The target is an ABM domain-containing protein from Alphaproteobacteria, represented by a sequence that may be one domain of it: MFIRRTTYRLTPGTDQAAFERDMRDSIRPHEIEGLISTAHVPNDDGSWTVVALWETKVEAMAAAPRLRAEWDRRAGQLTAPPVVETAGVSFWEGA

The starting design is a 64-residue minibinder: MELDLSKFTREEKRRLAILVARLLAEFQKSPIEEIGGYSKKEMRDIALDAIAQIAASVEKDDQQ

Backbone model:
């Protein structure tokens, strides 16, 4: 099992629930090999973290370009590029 | 805090990680500001660390 954490901040006026729904509808998480679940977690500073659980690191890495494209497409709704952090048995922090 | 996961099967650990992540998201979205003396920030830090430990334990099982 492998974890990807993606931290993002929406621009003022971007609706959080709509953003979550749009991401879910575009990504189609049930169709991504190895994706177990995702959860959007609000942080105290108004940012949000997506906690994504993966069956394997290999599957998580294979999906990374597709997921990055979804974030890039929505860059206008974000105040800055999202920060990606990864963890698993081979513990790695995203830089 | 280091978790003792030795009594759980691989499948129990997998489901526990999913549950912790979902409960964390629901708690953080709620108007509840603390549980058991832990703030939202403290609960977030504790839960994410727990999920990381569970995921590492499942991965170790899979390598055996």
């Amino acid at each position: 099992m492998f974890i990807r954490r993606t931290t993002y901040r929406l621009t003022p006026g971007t609706d959080q629930a709509a953003f979550e729904r749009d991401m879910r509808d575009s990504i189609r998480p049930h169709e991504i090999e190895g994706l177990i679940s995702t959860a959007h977690v609000p942080n105290d500073d108004g940012s949000w973290t997506v906690v994504a659980l993966w069956e394997t690191k290999v599957e998580a890495m294979a999906a990374a370009p597709r997921l990055r494209a979804e974030w890039d497409r929505r860059a206008g709704q974000l105040t800055a590029p999202p920060v990606v952090e990864t963890a698993g048995v081979s513990f790695w922090e995203g830089a | 805090m280091e978790l003792d996961l030795s009594k759980f099967t691989r499948e129990e650990k997998r489901r526990l990680a999913i549950l912790v992540a979902r409960l964390l998201a629901e708690f953080q979205k709620s108007p509840i500001e603390e549980i058991g003396g832990y703030s939202k920030k403290e609960m977030r830090d504790i839960a994410l660390d727990a999920i990381a430990q569970i995921a590492a334990s499942v991965e170790k099982d899979d390598q055996q």

The site lies mainly on the target's β-strands, taking in Ile3, Arg5, the stretch from Ile36 to Asn43, Trp48, Val51 and Leu53. Target loops add Met1, Asp44 and Glu55, and a helix supplies Glu20. The binder lays two helices against this surface. All structures and binding effects described here are computed, and none has been measured in an experiment. Each design is made from the running best, initially the starting sequence, and is compared with it.

The first design, Q28N, shortens a glutamine in the binder's first helix that rests against target Val41 and Pro42. Predicted binding is weaker. The variant cannot be placed reliably on the target, so it is only a conjecture that the shorter amide fits less well.

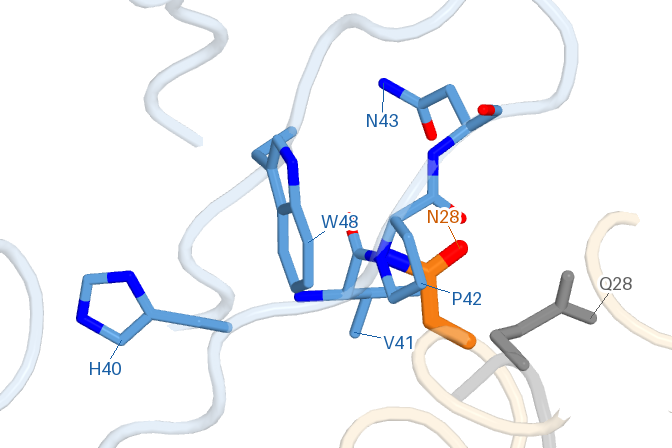
Q28N, overlaid on the earlier pose, is shown near target Val41 and Pro42, with the old side chain gray, the new one orange and target residues blue. Throughout, dashed lines are the polar contacts of just the one model drawn; the text follows the consensus of the predictions, so the two can differ.

In the same helix, A25N replaces an alanine that just grazes the target from Ala39 to Pro42. The change is predicted to be harmful. Again no dependable pose emerges, though there may be too little room here for a larger, polar group.

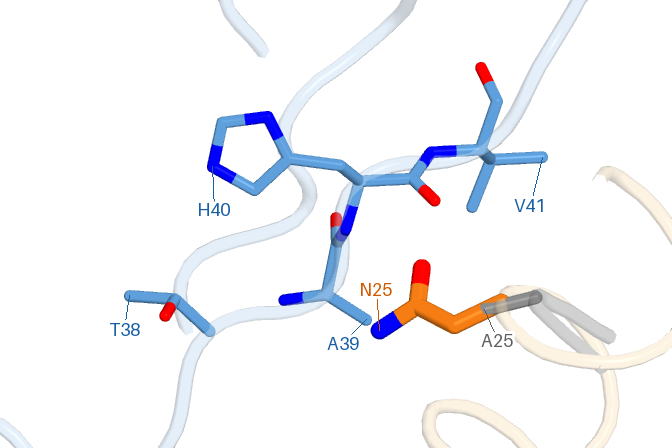
A25N is overlaid on the earlier pose beside target Thr38 to Val41.

A52D puts a carboxylate in the second helix, where alanine only brushes target Ile3. Computed binding goes up, and this design becomes the running best. The aspartate lightly contacts target Ile3 and Arg5, suggesting a benefit from bringing a complementary polar group near the arginine.

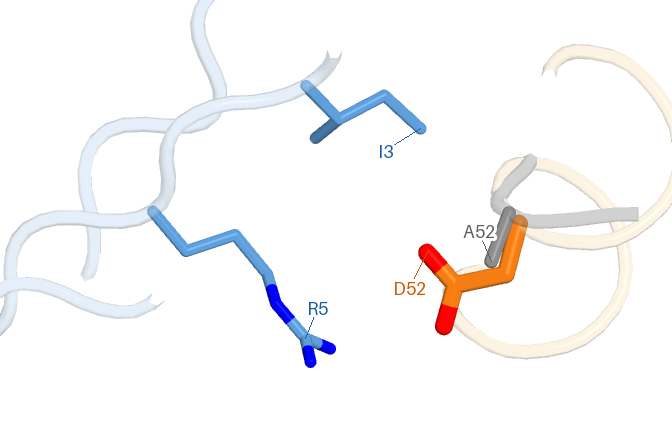
A52D is shown with target Ile3 and Arg5.

The next design combines Q28V and K29M. Binder Gln28 lies against target Val41 and Pro42, while binder Lys29 forms a salt bridge with target Glu20 and leans on Pro42 and Trp48. The pair is predicted to bind far worse, and its placement is uncertain. Removing the lysine's charge is a plausible cost, but the two changes cannot be separated.

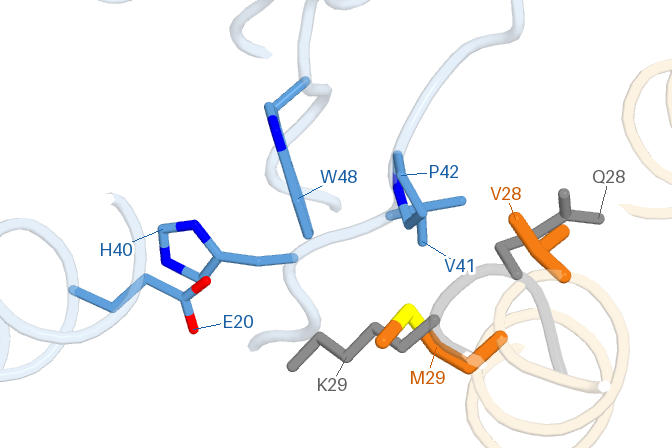
Q28V and K29M appear with target Glu20, Val41, Pro42 and Trp48.

A17V enlarges a first-helix alanine that sits against target Met1. Predicted binding is much weaker, although valine keeps that contact and also reaches target Leu53. The contacts do not explain the loss; a β-branched residue may crowd the interface or suit the helix poorly.

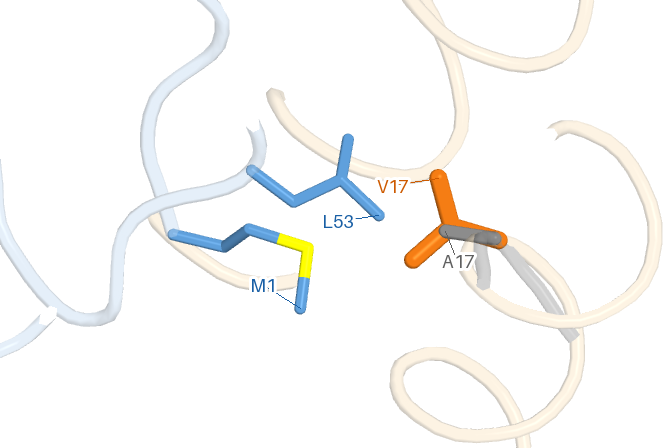
A17V is drawn beside target Met1 and Leu53.

L24M exchanges the first-helix leucine covering target Val41 for an unbranched side chain. Computed binding goes down sharply. Methionine still meets Val41, while binder Arg44 trades a hydrogen bond to target Thr49 for contacts with Val41, Pro42 and Asp44. No clear cause emerges, but the less flexible leucine may hold its place better.

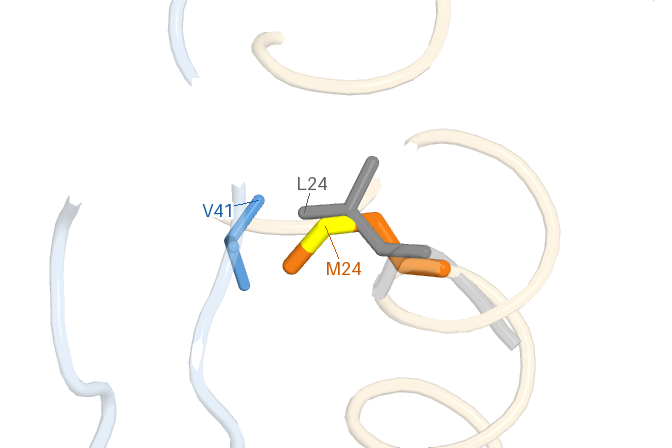
L24M is shown against target Val41.

A21L and D45K are made together. Binder Ala21, in the first helix, scarcely reaches target Ala39 and Val51, and binder Asp45, in the second, has no lasting target contact. The design is predicted to bind better, and both changes are carried forward. The leucine settles against target Ala39, Val51 and Leu53, whereas the lysine finds no steady partner. Binder Arg44 also gains a salt bridge to target Asp44 and loses hydrogen bonds to Asn43 and Thr49. Filling a hydrophobic gap is an attractive explanation, but the charge reversal may also contribute.

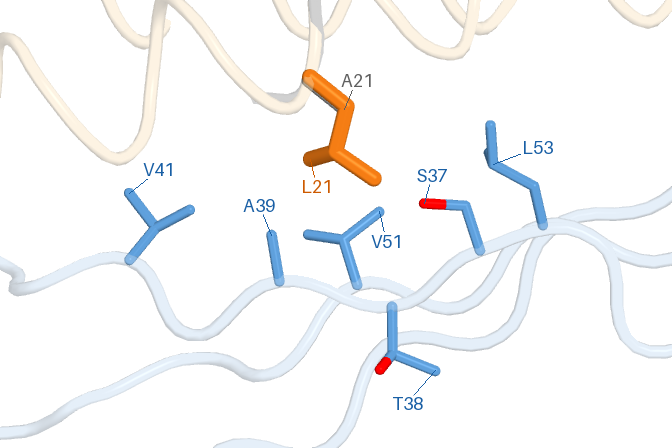
A21L appears among target Ala39, Val51, Leu53 and their neighbours.

Q28N is now tried on this new background, where the glutamine still rests on target Val41 and Pro42. Once more it is predicted to be harmful. Asparagine touches the same residues, so any defect in fit is subtler than a lost partner.

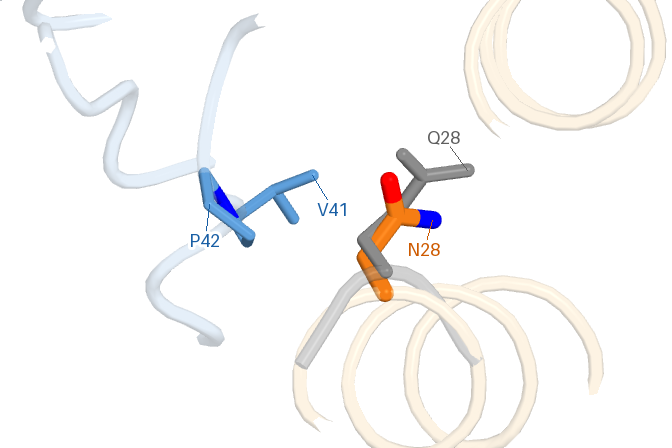
Q28N is shown with target Val41 and Pro42.

Q28W places a large aromatic ring at that same contact with target Val41 and Pro42. Predicted binding is far weaker. Tryptophan retains both partners, but the salt bridges from binder Lys29 to target Glu20 and from binder Arg44 to target Asp44 disappear. Its bulk probably disturbs the surrounding interface, despite some new contacts elsewhere.

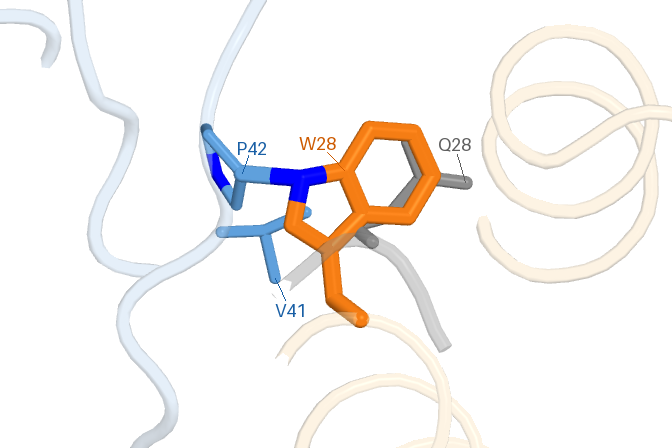
Q28W is drawn next to target Val41 and Pro42.

Near the binder's C-terminus, D62Y replaces an aspartate in glancing contact with target Met1. Computed binding goes down. Tyrosine makes no persistent contact, so the change may give up a charge without burying the ring in return.

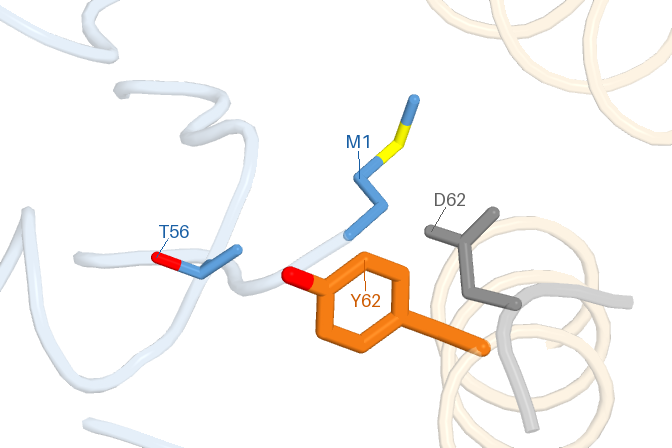
D62Y is shown with target Met1 and Thr56.

L21H introduces a polar ring where leucine nestles against target Ala39, Val51 and Leu53. This design is predicted to bind much worse. Histidine hydrogen-bonds to target Ser37 and the Val51 backbone and lies against Ser37 to Ala39 and Leu53; among other shifts, binder Lys29 loses its bridge to target Glu20. The new bonds probably fail to repay the cost of taking a polar group out of water.

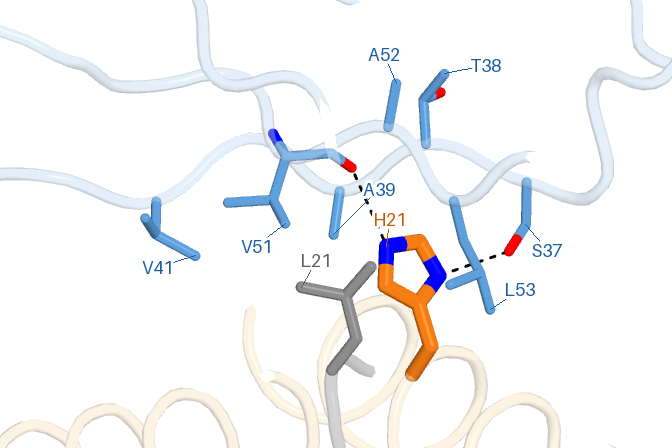
L21H appears with target Ser37, Ala39, Val51 and Leu53.

R14I removes a first-helix arginine that lies along target Met1 and Ile36 and pairs with Glu55. The change is predicted to be helpful and joins the running best. Isoleucine keeps only the Ile36 contact, so the gain is not evident from contacts alone. A compact hydrophobic residue may cover Ile36 at less entropic cost, while binder Arg10 continues to pair with target Glu55.

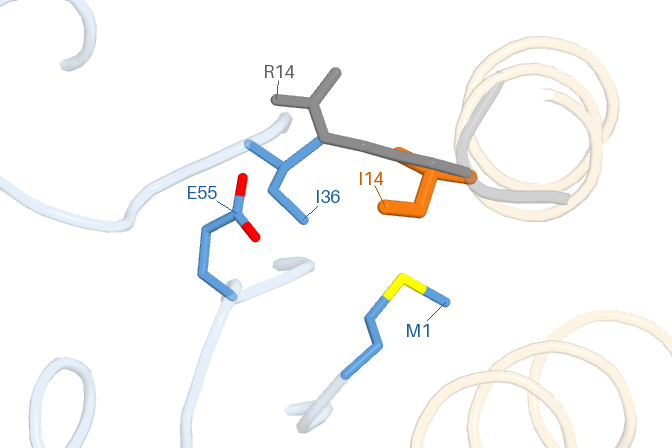
R14I is shown with target Met1, Ile36 and Glu55.

Q28K puts a positive charge in place of the glutamine on target Val41 and Pro42. Computed binding goes down steeply. Lysine turns instead to target Glu20 and the His40 backbone, and distant contacts are lost, including those of binder Arg10 with target Glu55 and binder Ile14 with target Ile36. The new salt bridge seems to come at the price of shifting the whole binder.

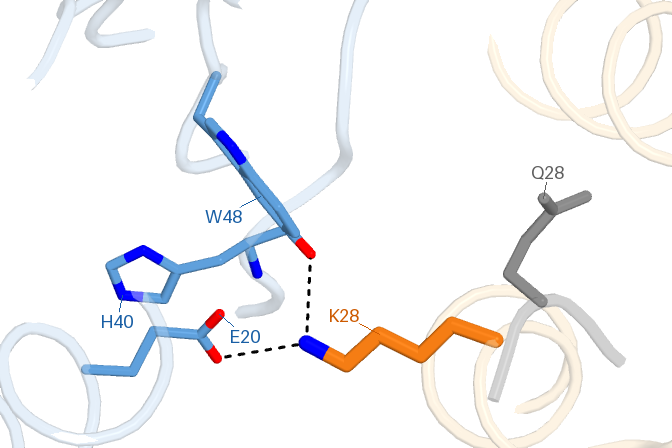
Q28K is shown near target Glu20, His40 and Trp48, with the old binder overlaid on the new pose.

In the second helix, R44H replaces an arginine that touches target Asn43 and pairs with target Asp44. Predicted binding is about the same, and arginine is retained. Histidine forms a hydrogen bond to Asn43, which may offset the missing salt bridge.

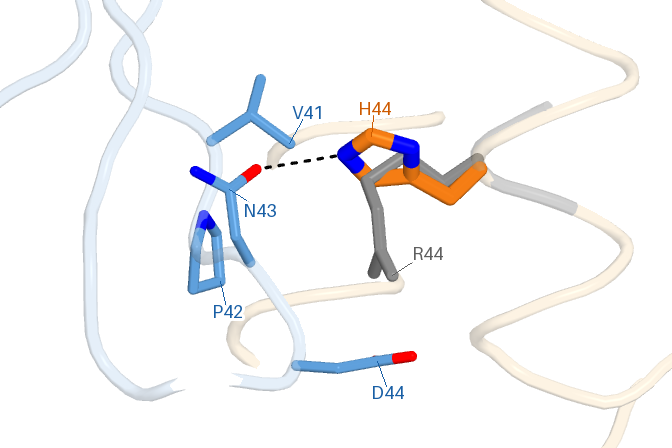
R44H is drawn beside target Val41 to Asp44.

D52Y alters the binder aspartate that by now forms a salt bridge with target Arg5. The change is predicted to be harmless but brings no clear gain, so aspartate stays. Tyrosine hydrogen-bonds to Arg5 and spreads across target Ile3, Arg5, Ala87 and Trp92. The two side chains apparently offer comparable ways to engage this patch.

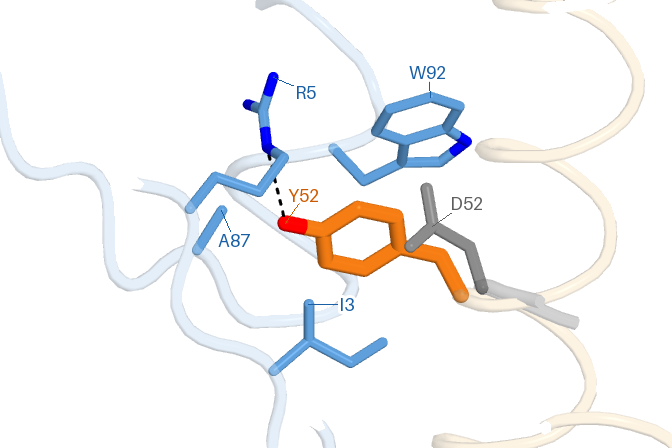
D52Y appears with target Ile3, Arg5, Ala87 and Trp92.

L21N substitutes a small amide for the leucine, which now contacts target Thr38, Ala39, Val51 and Leu53. The design is predicted to bind worse. Asparagine bonds to target Ser37 and the Val51 backbone and still touches Val51 and Leu53, but leaves Thr38 and Ala39. As with histidine, hydrogen bonds seem a poor exchange for nonpolar packing.

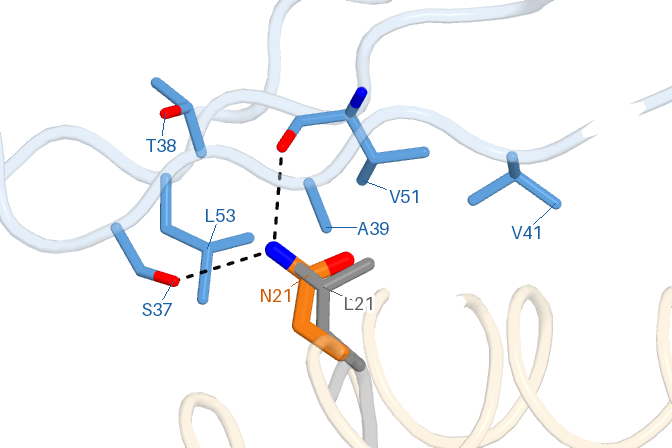
L21N is shown with target Ser37 to Ala39, Val51 and Leu53.

E2K and I18V together alter a binder loop glutamate with no stable target contact and a first-helix isoleucine lying on target Ile36 and Ser37. Computed binding is essentially unchanged, and neither is kept. The lysine has no regular partner, and valine holds only Ser37. This contact with Ile36 may be dispensable, unless the two changes offset each other.

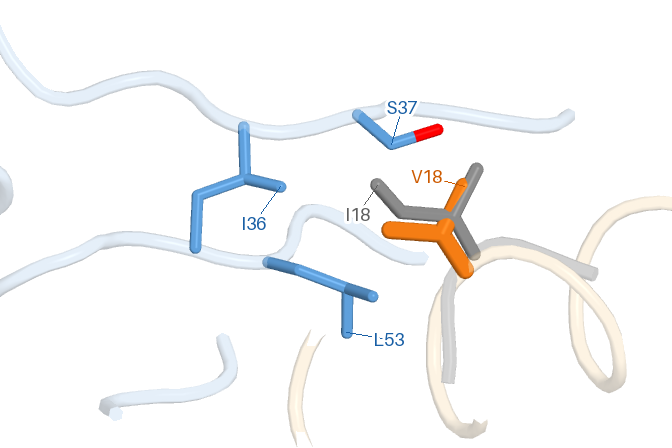
I18V is drawn with target Ile36, Ser37 and Leu53.

R10W replaces the first-helix arginine paired with target Glu55. Predicted binding is much weaker. Tryptophan makes no sustained target contact, and the likely cost is the salt bridge, particularly as binder position 14 no longer supplies one.

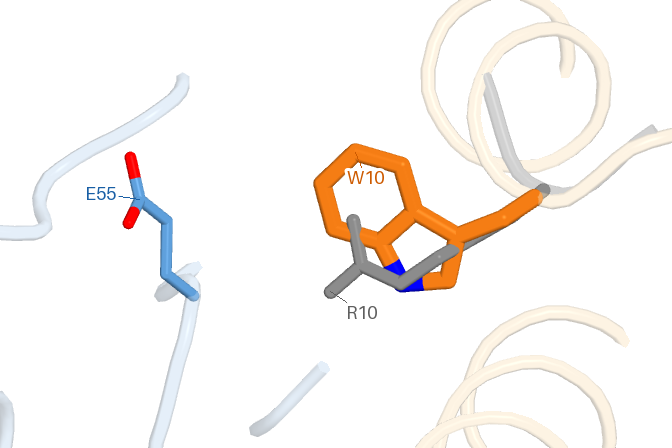
R10W is shown with target Glu55.

A55F adds a phenyl ring where a second-helix alanine sits against target Met1 and Ile3. It is predicted to be very harmful. Phenylalanine additionally reaches target Phe2 and Leu53, but binder Ala17 parts from target Met1 and binder Asp52 loses its bridge to target Arg5. The ring probably wedges apart surfaces that alanine lets close.

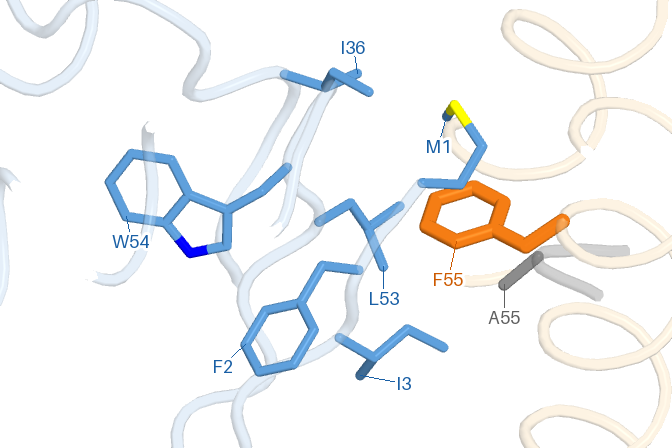
A55F appears among target Met1, Phe2, Ile3 and Leu53.

The best design overall carries R14I, A21L, D45K and A52D. Its interface is modelled with confidence, and it is predicted to bind far better than the starting design. Its sequence is: MELDLSKFTREEKIRLAILVLRLLAEFQKSPIEEIGGYSKKEMRKIALDAIDQIAASVEKDDQQ

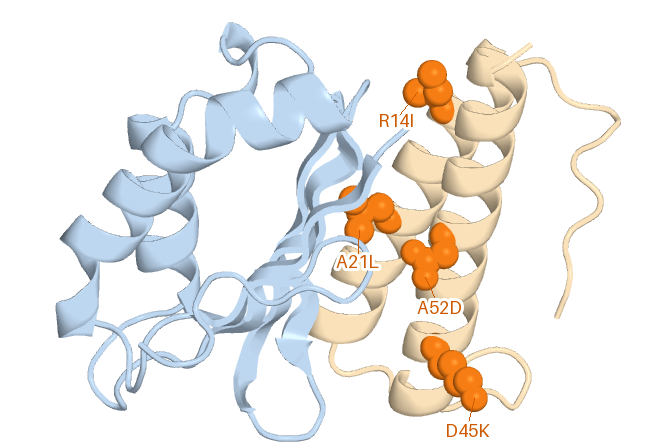
The final complex is shown with the target pale blue, the binder pale orange and the changed side chains as orange spheres.

The predictions favor a binder that covers the target's strands with closely fitted aliphatic side chains. In the first helix, these are Ile14 on target Ile36, Leu21 on target Ala39, Val51 and Leu53, and Leu24 on target Val41. In the second, binder Ile51 and Val58 cover target Ile3 and Met1, although neither is varied. Alanine is preferred to the larger residues tried at binder positions 17, 25 and 55, and glutamine to every alternative tried at 28.

Around this core, the predictions favor complementary polar groups: binder Arg10 for target Glu55, probably binder Lys29 for target Glu20, and aspartate or tyrosine at binder position 52 for target Arg5. Binder position 44 accepts arginine or histidine. The changes to avoid are polar residues at position 21, methionine at 24, and added bulk or charge that wins a local contact while displacing established ones elsewhere.